The binder covered a mostly helical surface of a BLUF domain-containing protein from Lacimicrobium, where nonpolar side chains lay among charged ones.

Target sequence: MTQQRLYQLIYISDATGPVTQTILDDIAIQAKIYNAGVQITGRLLATDKHFIQVLEGGKGEVEALMGKISEDKRHHNLRILSRGPVVGREFSQWSMGVKGYLDEQEQQDMIQILNMYGANHSYSEEQVEALYFLIQKA

Starting minibinder: MKKKLTIEQKARGIILYASFDKAAKDEEKREAFLDALREMSDEDFEAFLWAVRIIRKERRSRRKRQ

Here is the predicted structure of the unmutated complex.
Amino acid sequence: MTQQRLYQLIYISDATGPVTQTILDDIAIQAKIYNAGVQITGRLLATDKHFIQVLEGGKGEVEALMGKISEDKRHHNLRILSRGPVVGREFSQWSMGVKGYLDEQEQQDMIQILNMYGANHSYSEEQVEALYFLIQKA
Amino acid sequence: MKKKLTIEQKARGIILYASFDKAAKDEEKREAFLDALREMSDEDFEAFLWAVRIIRKERRSRRKRQ
Repeated sequence: MTQQRLYQLIYISDATGPVTQTILDDIAIQAKIYNAGVQITGRLLATDKHFIQVLEGGKGEVEALMGKISEDKRHHNLRILSRGPVVGREFSQWSMGVKGYLDEQEQQDMIQILNMYGANHSYSEEQVEALYFLIQKA
Repeated sequence: MKKKLTIEQKARGIILYASFDKAAKDEEKREAFLDALREMSDEDFEAFLWAVRIIRKERRSRRKRQ
């Protein structure tokens, strides 16, 4: 039968309370266990105010994970920026690459940009592509 | 003293870099990319350079943590 096509989803959300390194460490542990079991890869960037995530995997598995993510009380106001088929994995080295930008002096440029994206309610195609570029290349 | 970029200019710089990265994968278009760089407004060029610098910095940090 046909191979399942890879599916990619990008979302931004608002943190319920300030994001801490402890929260990110917990997410990384949970994601490594869960995502490896269902062959999901991706990357999560966070500031103290926002989560920004790309997920890659089978469509059913990604959508099931999004159901769990949408019910997580650590964030709210989840906005899906993009979803659809892709031809290959971009983040194959990680079940989830987690990176926090949590108010360190040397991170202020990234914090400023990520918070700007998190403050928006709608996004042009150009902005989604730029954000994906940041997640991919940073 | 460097000119301080606004957040809007920084966001523009990311868009410009993403566009260049996508187009630069076509070696036959390299001269057109170089011409576009030379013809950018000073503001767009500084924003582009800022974006290049932050990505480069972030990638160095990522490699060190491996």

All structures and binding changes here came from a computer model, with nothing measured at the bench.

The binder's first helix lay against target residues Ile113, Met116, Ala130, Phe133 and Leu134, while its third reached Asp109, Met110 and Lys137. Below, residues numbered up to 66 are the binder's, except the target's Arg43, and all higher numbers are the target's. Each design was made from the running best, initially the starting sequence.

The first design combined A18H, at an alanine against Phe133, with I54F, at an isoleucine against Asp109. The pair was predicted to be harmless but was not kept. His18 added Glu129 and Phe54 added Met110, gains perhaps offset by hydrogen bonds lost elsewhere.

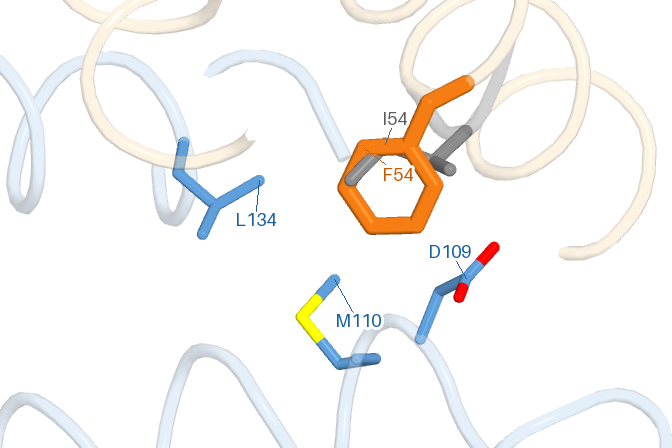
I54F beside Asp109, Met110 and Leu134, with the old side chain gray, the new one orange and target residues blue. Each close-up shows one of several predicted models, with close polar atoms joined by dashes; the text goes by what most predictions agree on, which may be fewer bonds.

E58D shortened a glutamate touching Tyr101, Met110 and Ala138, and R59D replaced an arginine hydrogen-bonded to the Lys137 backbone. By the model, binding became less likely. Asp58 gained a salt bridge to Lys99 but left Met110 and Ala138, and Asp59 held no steady contact, suggesting that aspartate lacked reach.

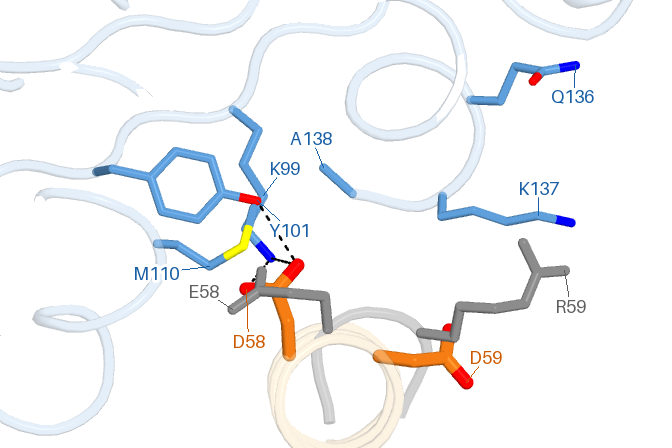
E58D and R59D near Lys99, Tyr101 and Lys137.

I14F enlarged a residue resting on Ala130 and Leu134, while I54D changed the isoleucine against Asp109. This was predicted to be very harmful, and the binder could not be placed with confidence. Crowding at position 14 or repulsion between Asp54 and Asp109 could have been responsible.

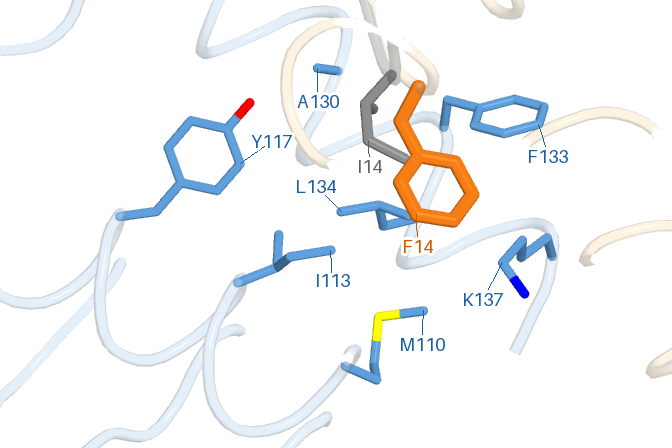
I14F among Ile113, Ala130, Phe133 and Leu134.

Next came A18V, opposite Phe133, and R65I, at an arginine lying against Lys99. The model judged this design less likely to bind. Val18 still met Phe133, but Ile65 only grazed Lys99 and Ile7 lost Ile113, so lost packing may have outweighed any relief of charge repulsion.

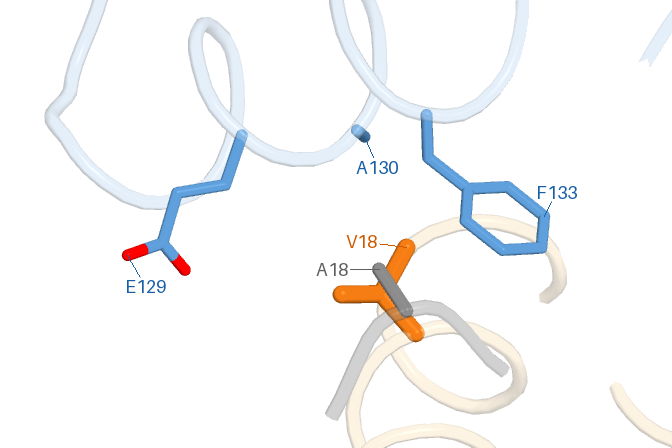
A18V facing Glu129, Ala130 and Phe133.

I14Q and I55Q put polar amides where isoleucines had touched Ala130 and Leu134, and Lys137 and Ala138, respectively. Predicted binding became far less likely, with no reliable arrangement of the complex. Burying an amide without hydrogen-bond partners is costly, which could have mattered at either site.

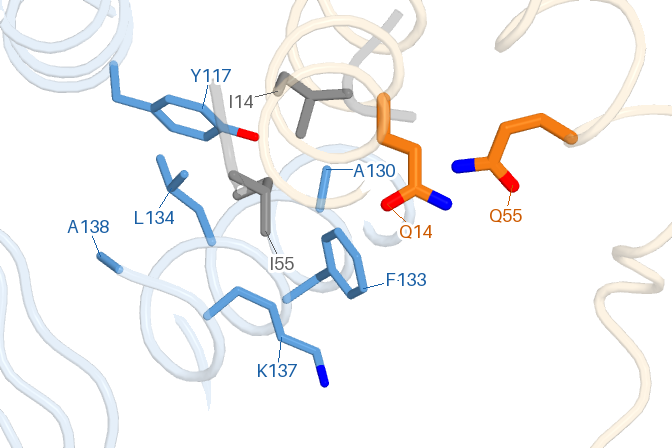
I14Q and I55Q near Ala130, Leu134, Lys137 and Ala138.

I15Y, at an isoleucine against Glu126, was paired with I54F, opposite Asp109. The substitutions were predicted to be helpful, and both entered the running best. Tyr15 stayed on Glu126, while Phe54 spanned Asp109, Met110 and Ile113. The ring plausibly covered more nonpolar surface, although I54F had brought no gain alongside A18H and cannot take sole credit.

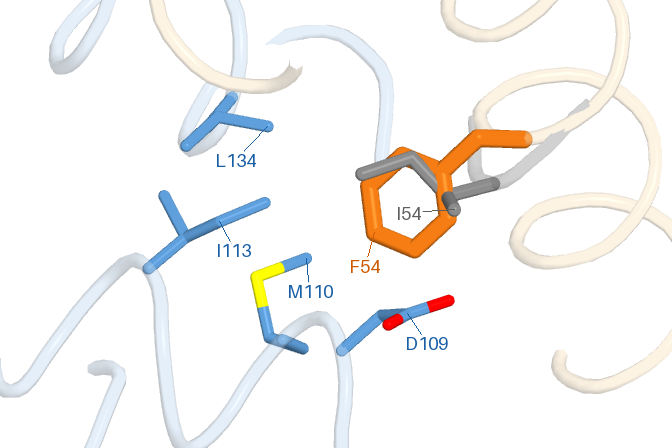
I54F with Asp109, Met110, Ile113 and Leu134.

I7T altered a residue touching Gln112, Ile113 and Met116, and Y15P replaced the new tyrosine on Glu126. The prediction hardly moved, and neither was retained. Thr7 gave up Met116 but hydrogen-bonded to Gln112, and Pro15 still met Glu126, suggesting that the tyrosine ring was not essential.

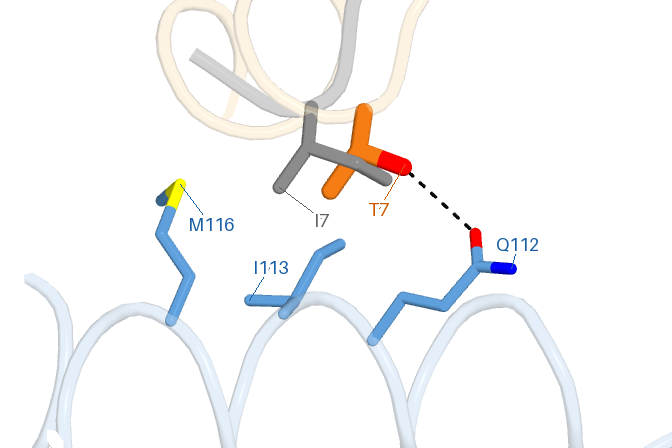
I7T beside Gln112, Ile113 and Met116.

A18G removed the methyl group on Phe133, while R62E reversed a charge that sat near the target's Arg43 and bonded to the Ala138 backbone. Modelled as harmless, they left the running best unchanged. Gly18 scarcely reached Phe133, a loss that Glu62's new salt bridge to Lys99 may have balanced.

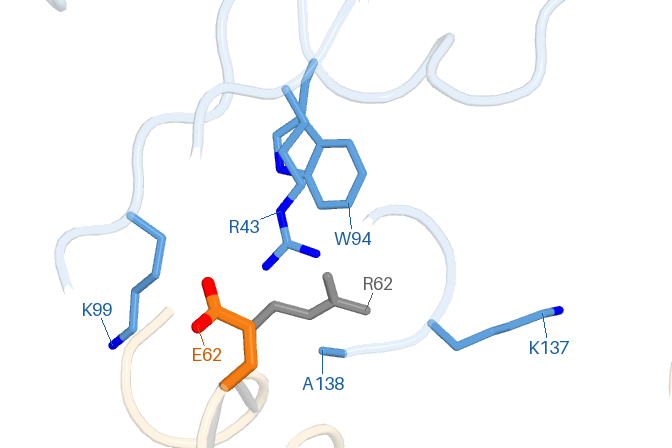
R62E near the target's Arg43, Lys99 and Ala138.

E58L replaced the glutamate contacting Tyr101, Met110 and Ala138, and R59E the arginine on Lys137. This design was more likely to bind, by the model, and became the running best. Leu58 lay against Met110, and Glu59 formed a salt bridge with Lys137. A nonpolar partner for methionine and an acid long enough to reach lysine may both have contributed.

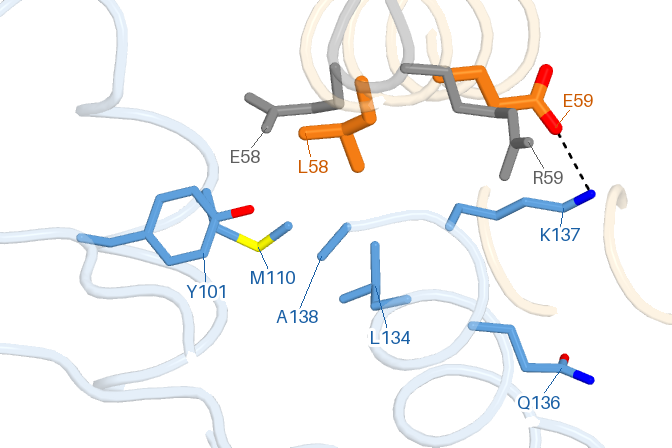
E58L and R59E beside Tyr101, Met110 and Lys137.

S19Y enlarged a serine that only brushed Glu129, and E59Q neutralized the partner of Lys137. Binding was predicted to be about as likely as before, and the pair was set aside. Tyr19 found no lasting contact, while Gln59 still leaned on Lys137, so packing there may have mattered more than charge.

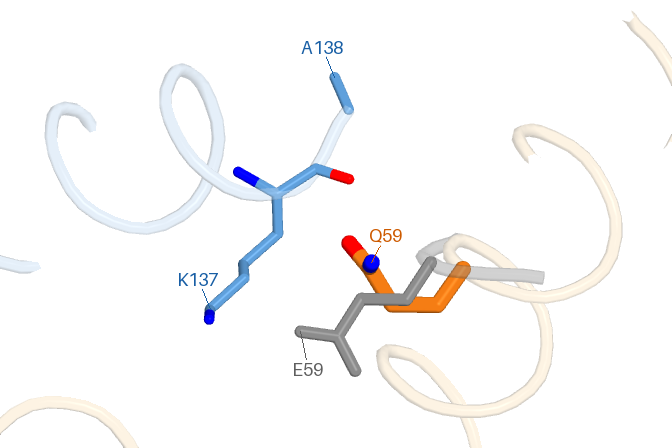
E59Q next to Lys137 and Ala138.

L58V shortened the leucine on Met110, and R62Y replaced an arginine now touching Ala138 and the Gln136 backbone. The model found the combination harmful. Val58 kept Met110 and added Lys137, whereas Tyr62 made only glancing contacts, making the lost backbone hydrogen bond a plausible cause.

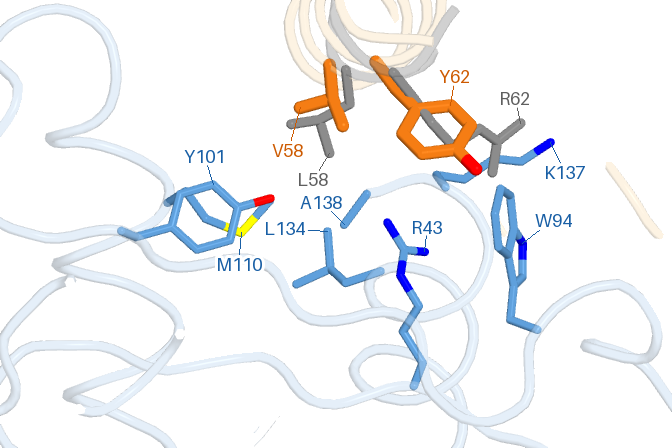
R62Y and L58V near the target's Arg43, Met110, Lys137 and Ala138.

I7K introduced charge against Gln112, Ile113 and Met116, while Y17V removed a ring from beside Phe133. The result was less likely to bind, by the model. Lys7 lost Ile113 and Val17 remained on Phe133, and either might have buried less nonpolar surface.

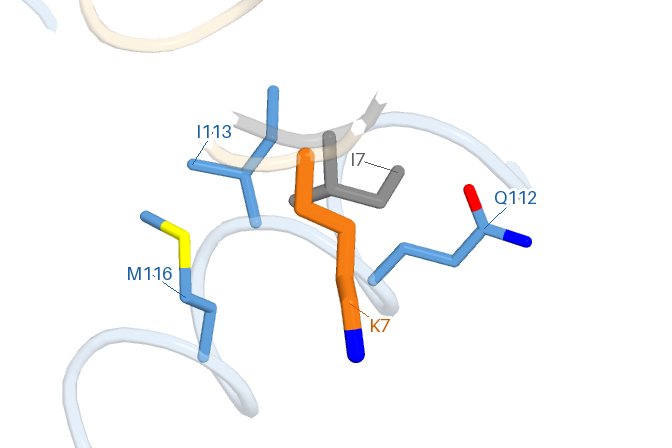
I7K facing Gln112, Ile113 and Met116.

A18D changed the alanine on Phe133, and E59S the glutamate paired with Lys137. The predicted harm was large. Asp18 sat close to Glu129, probably repelling it, while neither Ser59 nor Ile55 held on to Lys137.

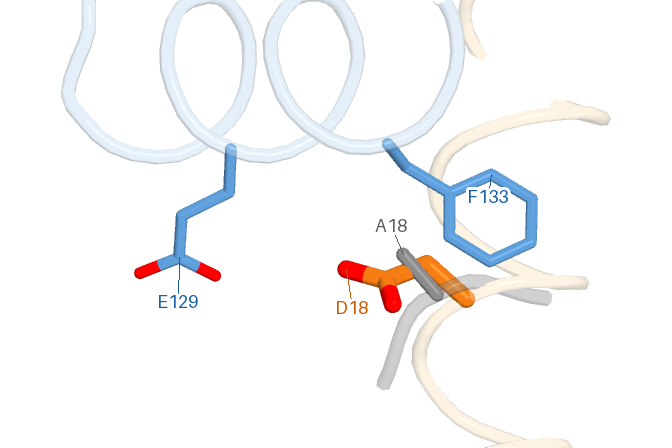
A18D beside Glu129 and Phe133.

A11V enlarged an alanine that hardly reached Met116 and Ala130, and W50F trimmed the ring against Asp109. Together they were predicted to be helpful and were carried forward. Val11 nestled against Met116 and Tyr117, while Phe50 kept Asp109. Filling spare room at position 11 is a reasonable explanation, though the substitutions were never separated.

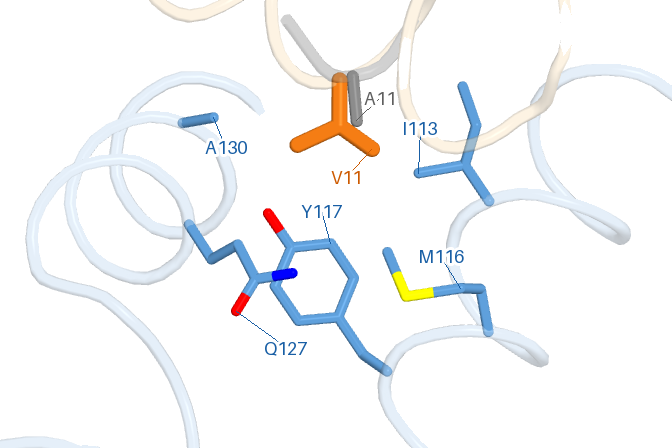
A11V among Met116, Tyr117 and Ala130.

D21M, at an aspartate on Phe133, accompanied R62E, at an arginine now touching Trp94 and the Gln136 backbone. Modelled binding became less likely. Met21 stayed on Phe133, but Glu62 lost both contacts and this time formed no salt bridge to Lys99, perhaps explaining why R62E had been tolerated earlier.

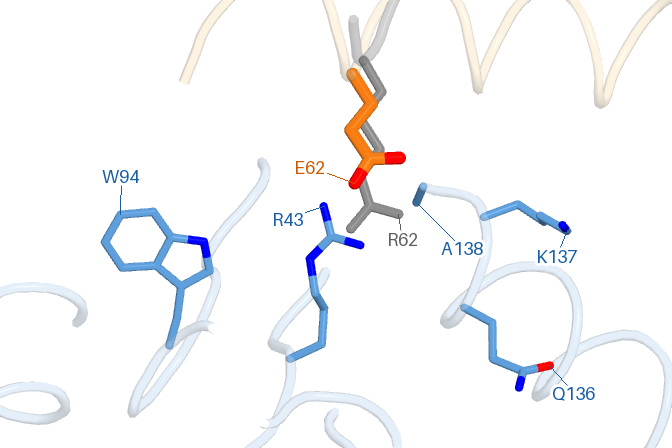
R62E near the target's Arg43, Trp94 and Gln136.

A18H, opposite Phe133, returned with R62Q, at the same arginine on Trp94 and Gln136. This pairing was predicted to be harmful. His18 again added Glu129, but Gln62 merely skimmed the target and Asp21 lost Phe133. Since His18 had been tolerated before, losing the arginine seems the likelier cause.

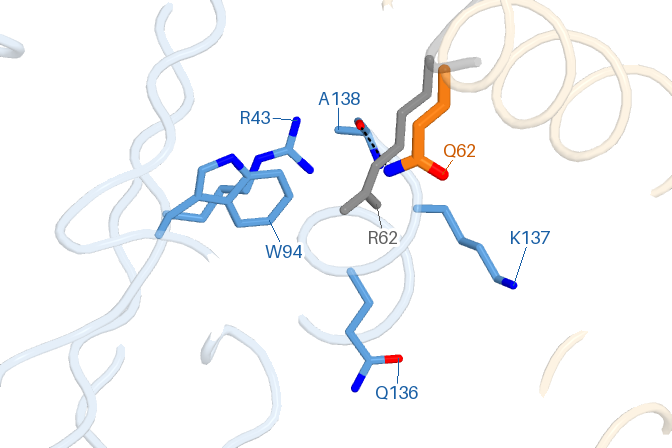
R62Q beside the target's Arg43, Trp94 and Gln136.

I14L reshaped the residue on Ala130 and Leu134, and K57F replaced a lysine bonded to the Glu106 backbone. The model rated them harmless, and the running best stood. Leu14 kept Leu134 while Phe57 hardly met Glu106, suggesting that this hydrogen bond was dispensable.

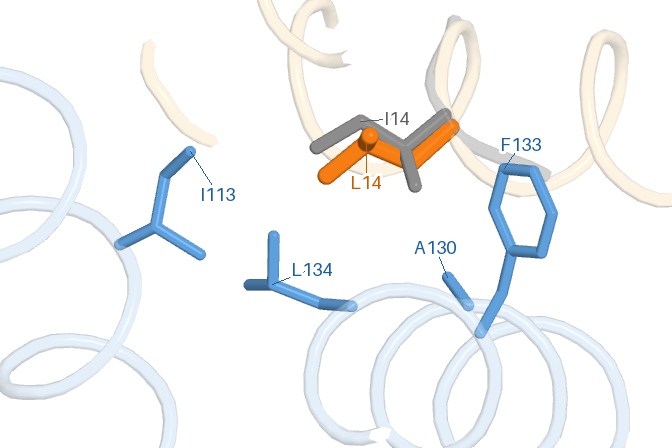
I14L with Ile113, Ala130, Phe133 and Leu134.

V11M lengthened the valine on Met116 and Tyr117, and A18P replaced the alanine on Phe133. By the model, this design was far less likely to bind. No trustworthy placement emerged, so contacts cannot explain it. Proline may have disrupted the helix, or methionine overfilled its space.

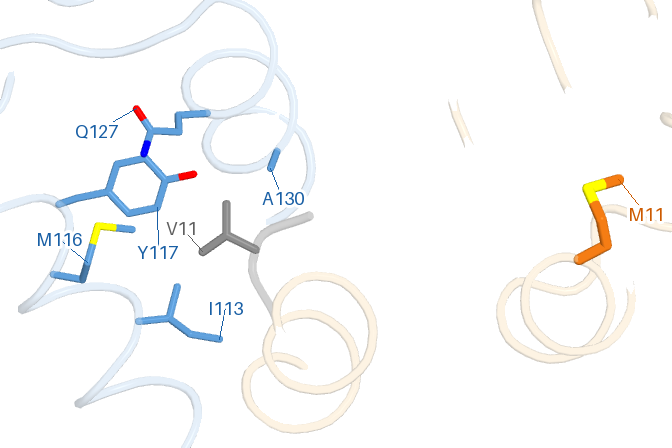
V11M, laid onto the earlier design's pose, near Met116, Tyr117 and Ala130.

The best design overall carried A11V, I15Y, W50F, I54F, E58L and R59E, and was predicted to be far more likely to bind than the start.

Final sequence: MKKKLTIEQKVRGIYLYASFDKAAKDEEKREAFLDALREMSDEDFEAFLFAVRFIRKLERSRRKRQ

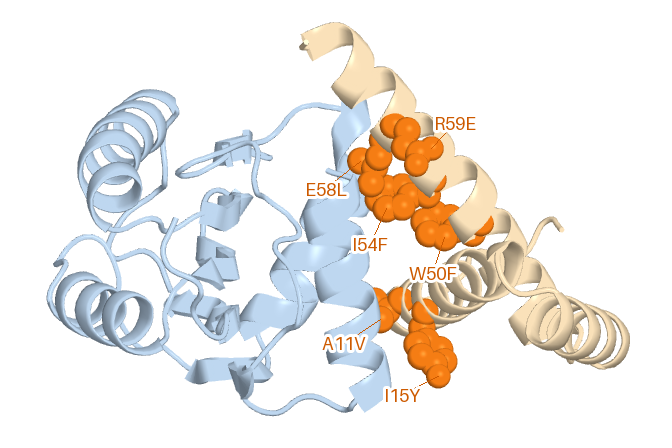
The whole final complex, with the target pale blue, the binder pale orange and side chains that differ from the start as orange spheres.

For this target, the predictions favor a closely fitted nonpolar core. On the binder's first helix, that means valine at 11 against Met116 and Tyr117, isoleucine or leucine at 14 against Leu134, and Tyr17 and Ala18 on Phe133. On the third, it means phenylalanine at 54 across Met110 and Ile113, isoleucine at 55 and leucine at 58. At the rim, they favor glutamate or glutamine at 59 to reach Lys137, and arginine at 62 to reach Trp94 and the nearby backbone.

Because substitutions came in pairs, the warnings are less certain for any single position. The predictions disfavored designs with lysine at 7, methionine at 11, an aromatic or polar residue at 14, aspartate or proline at 18, polar replacements at 54 or 55, or a short side chain at 59.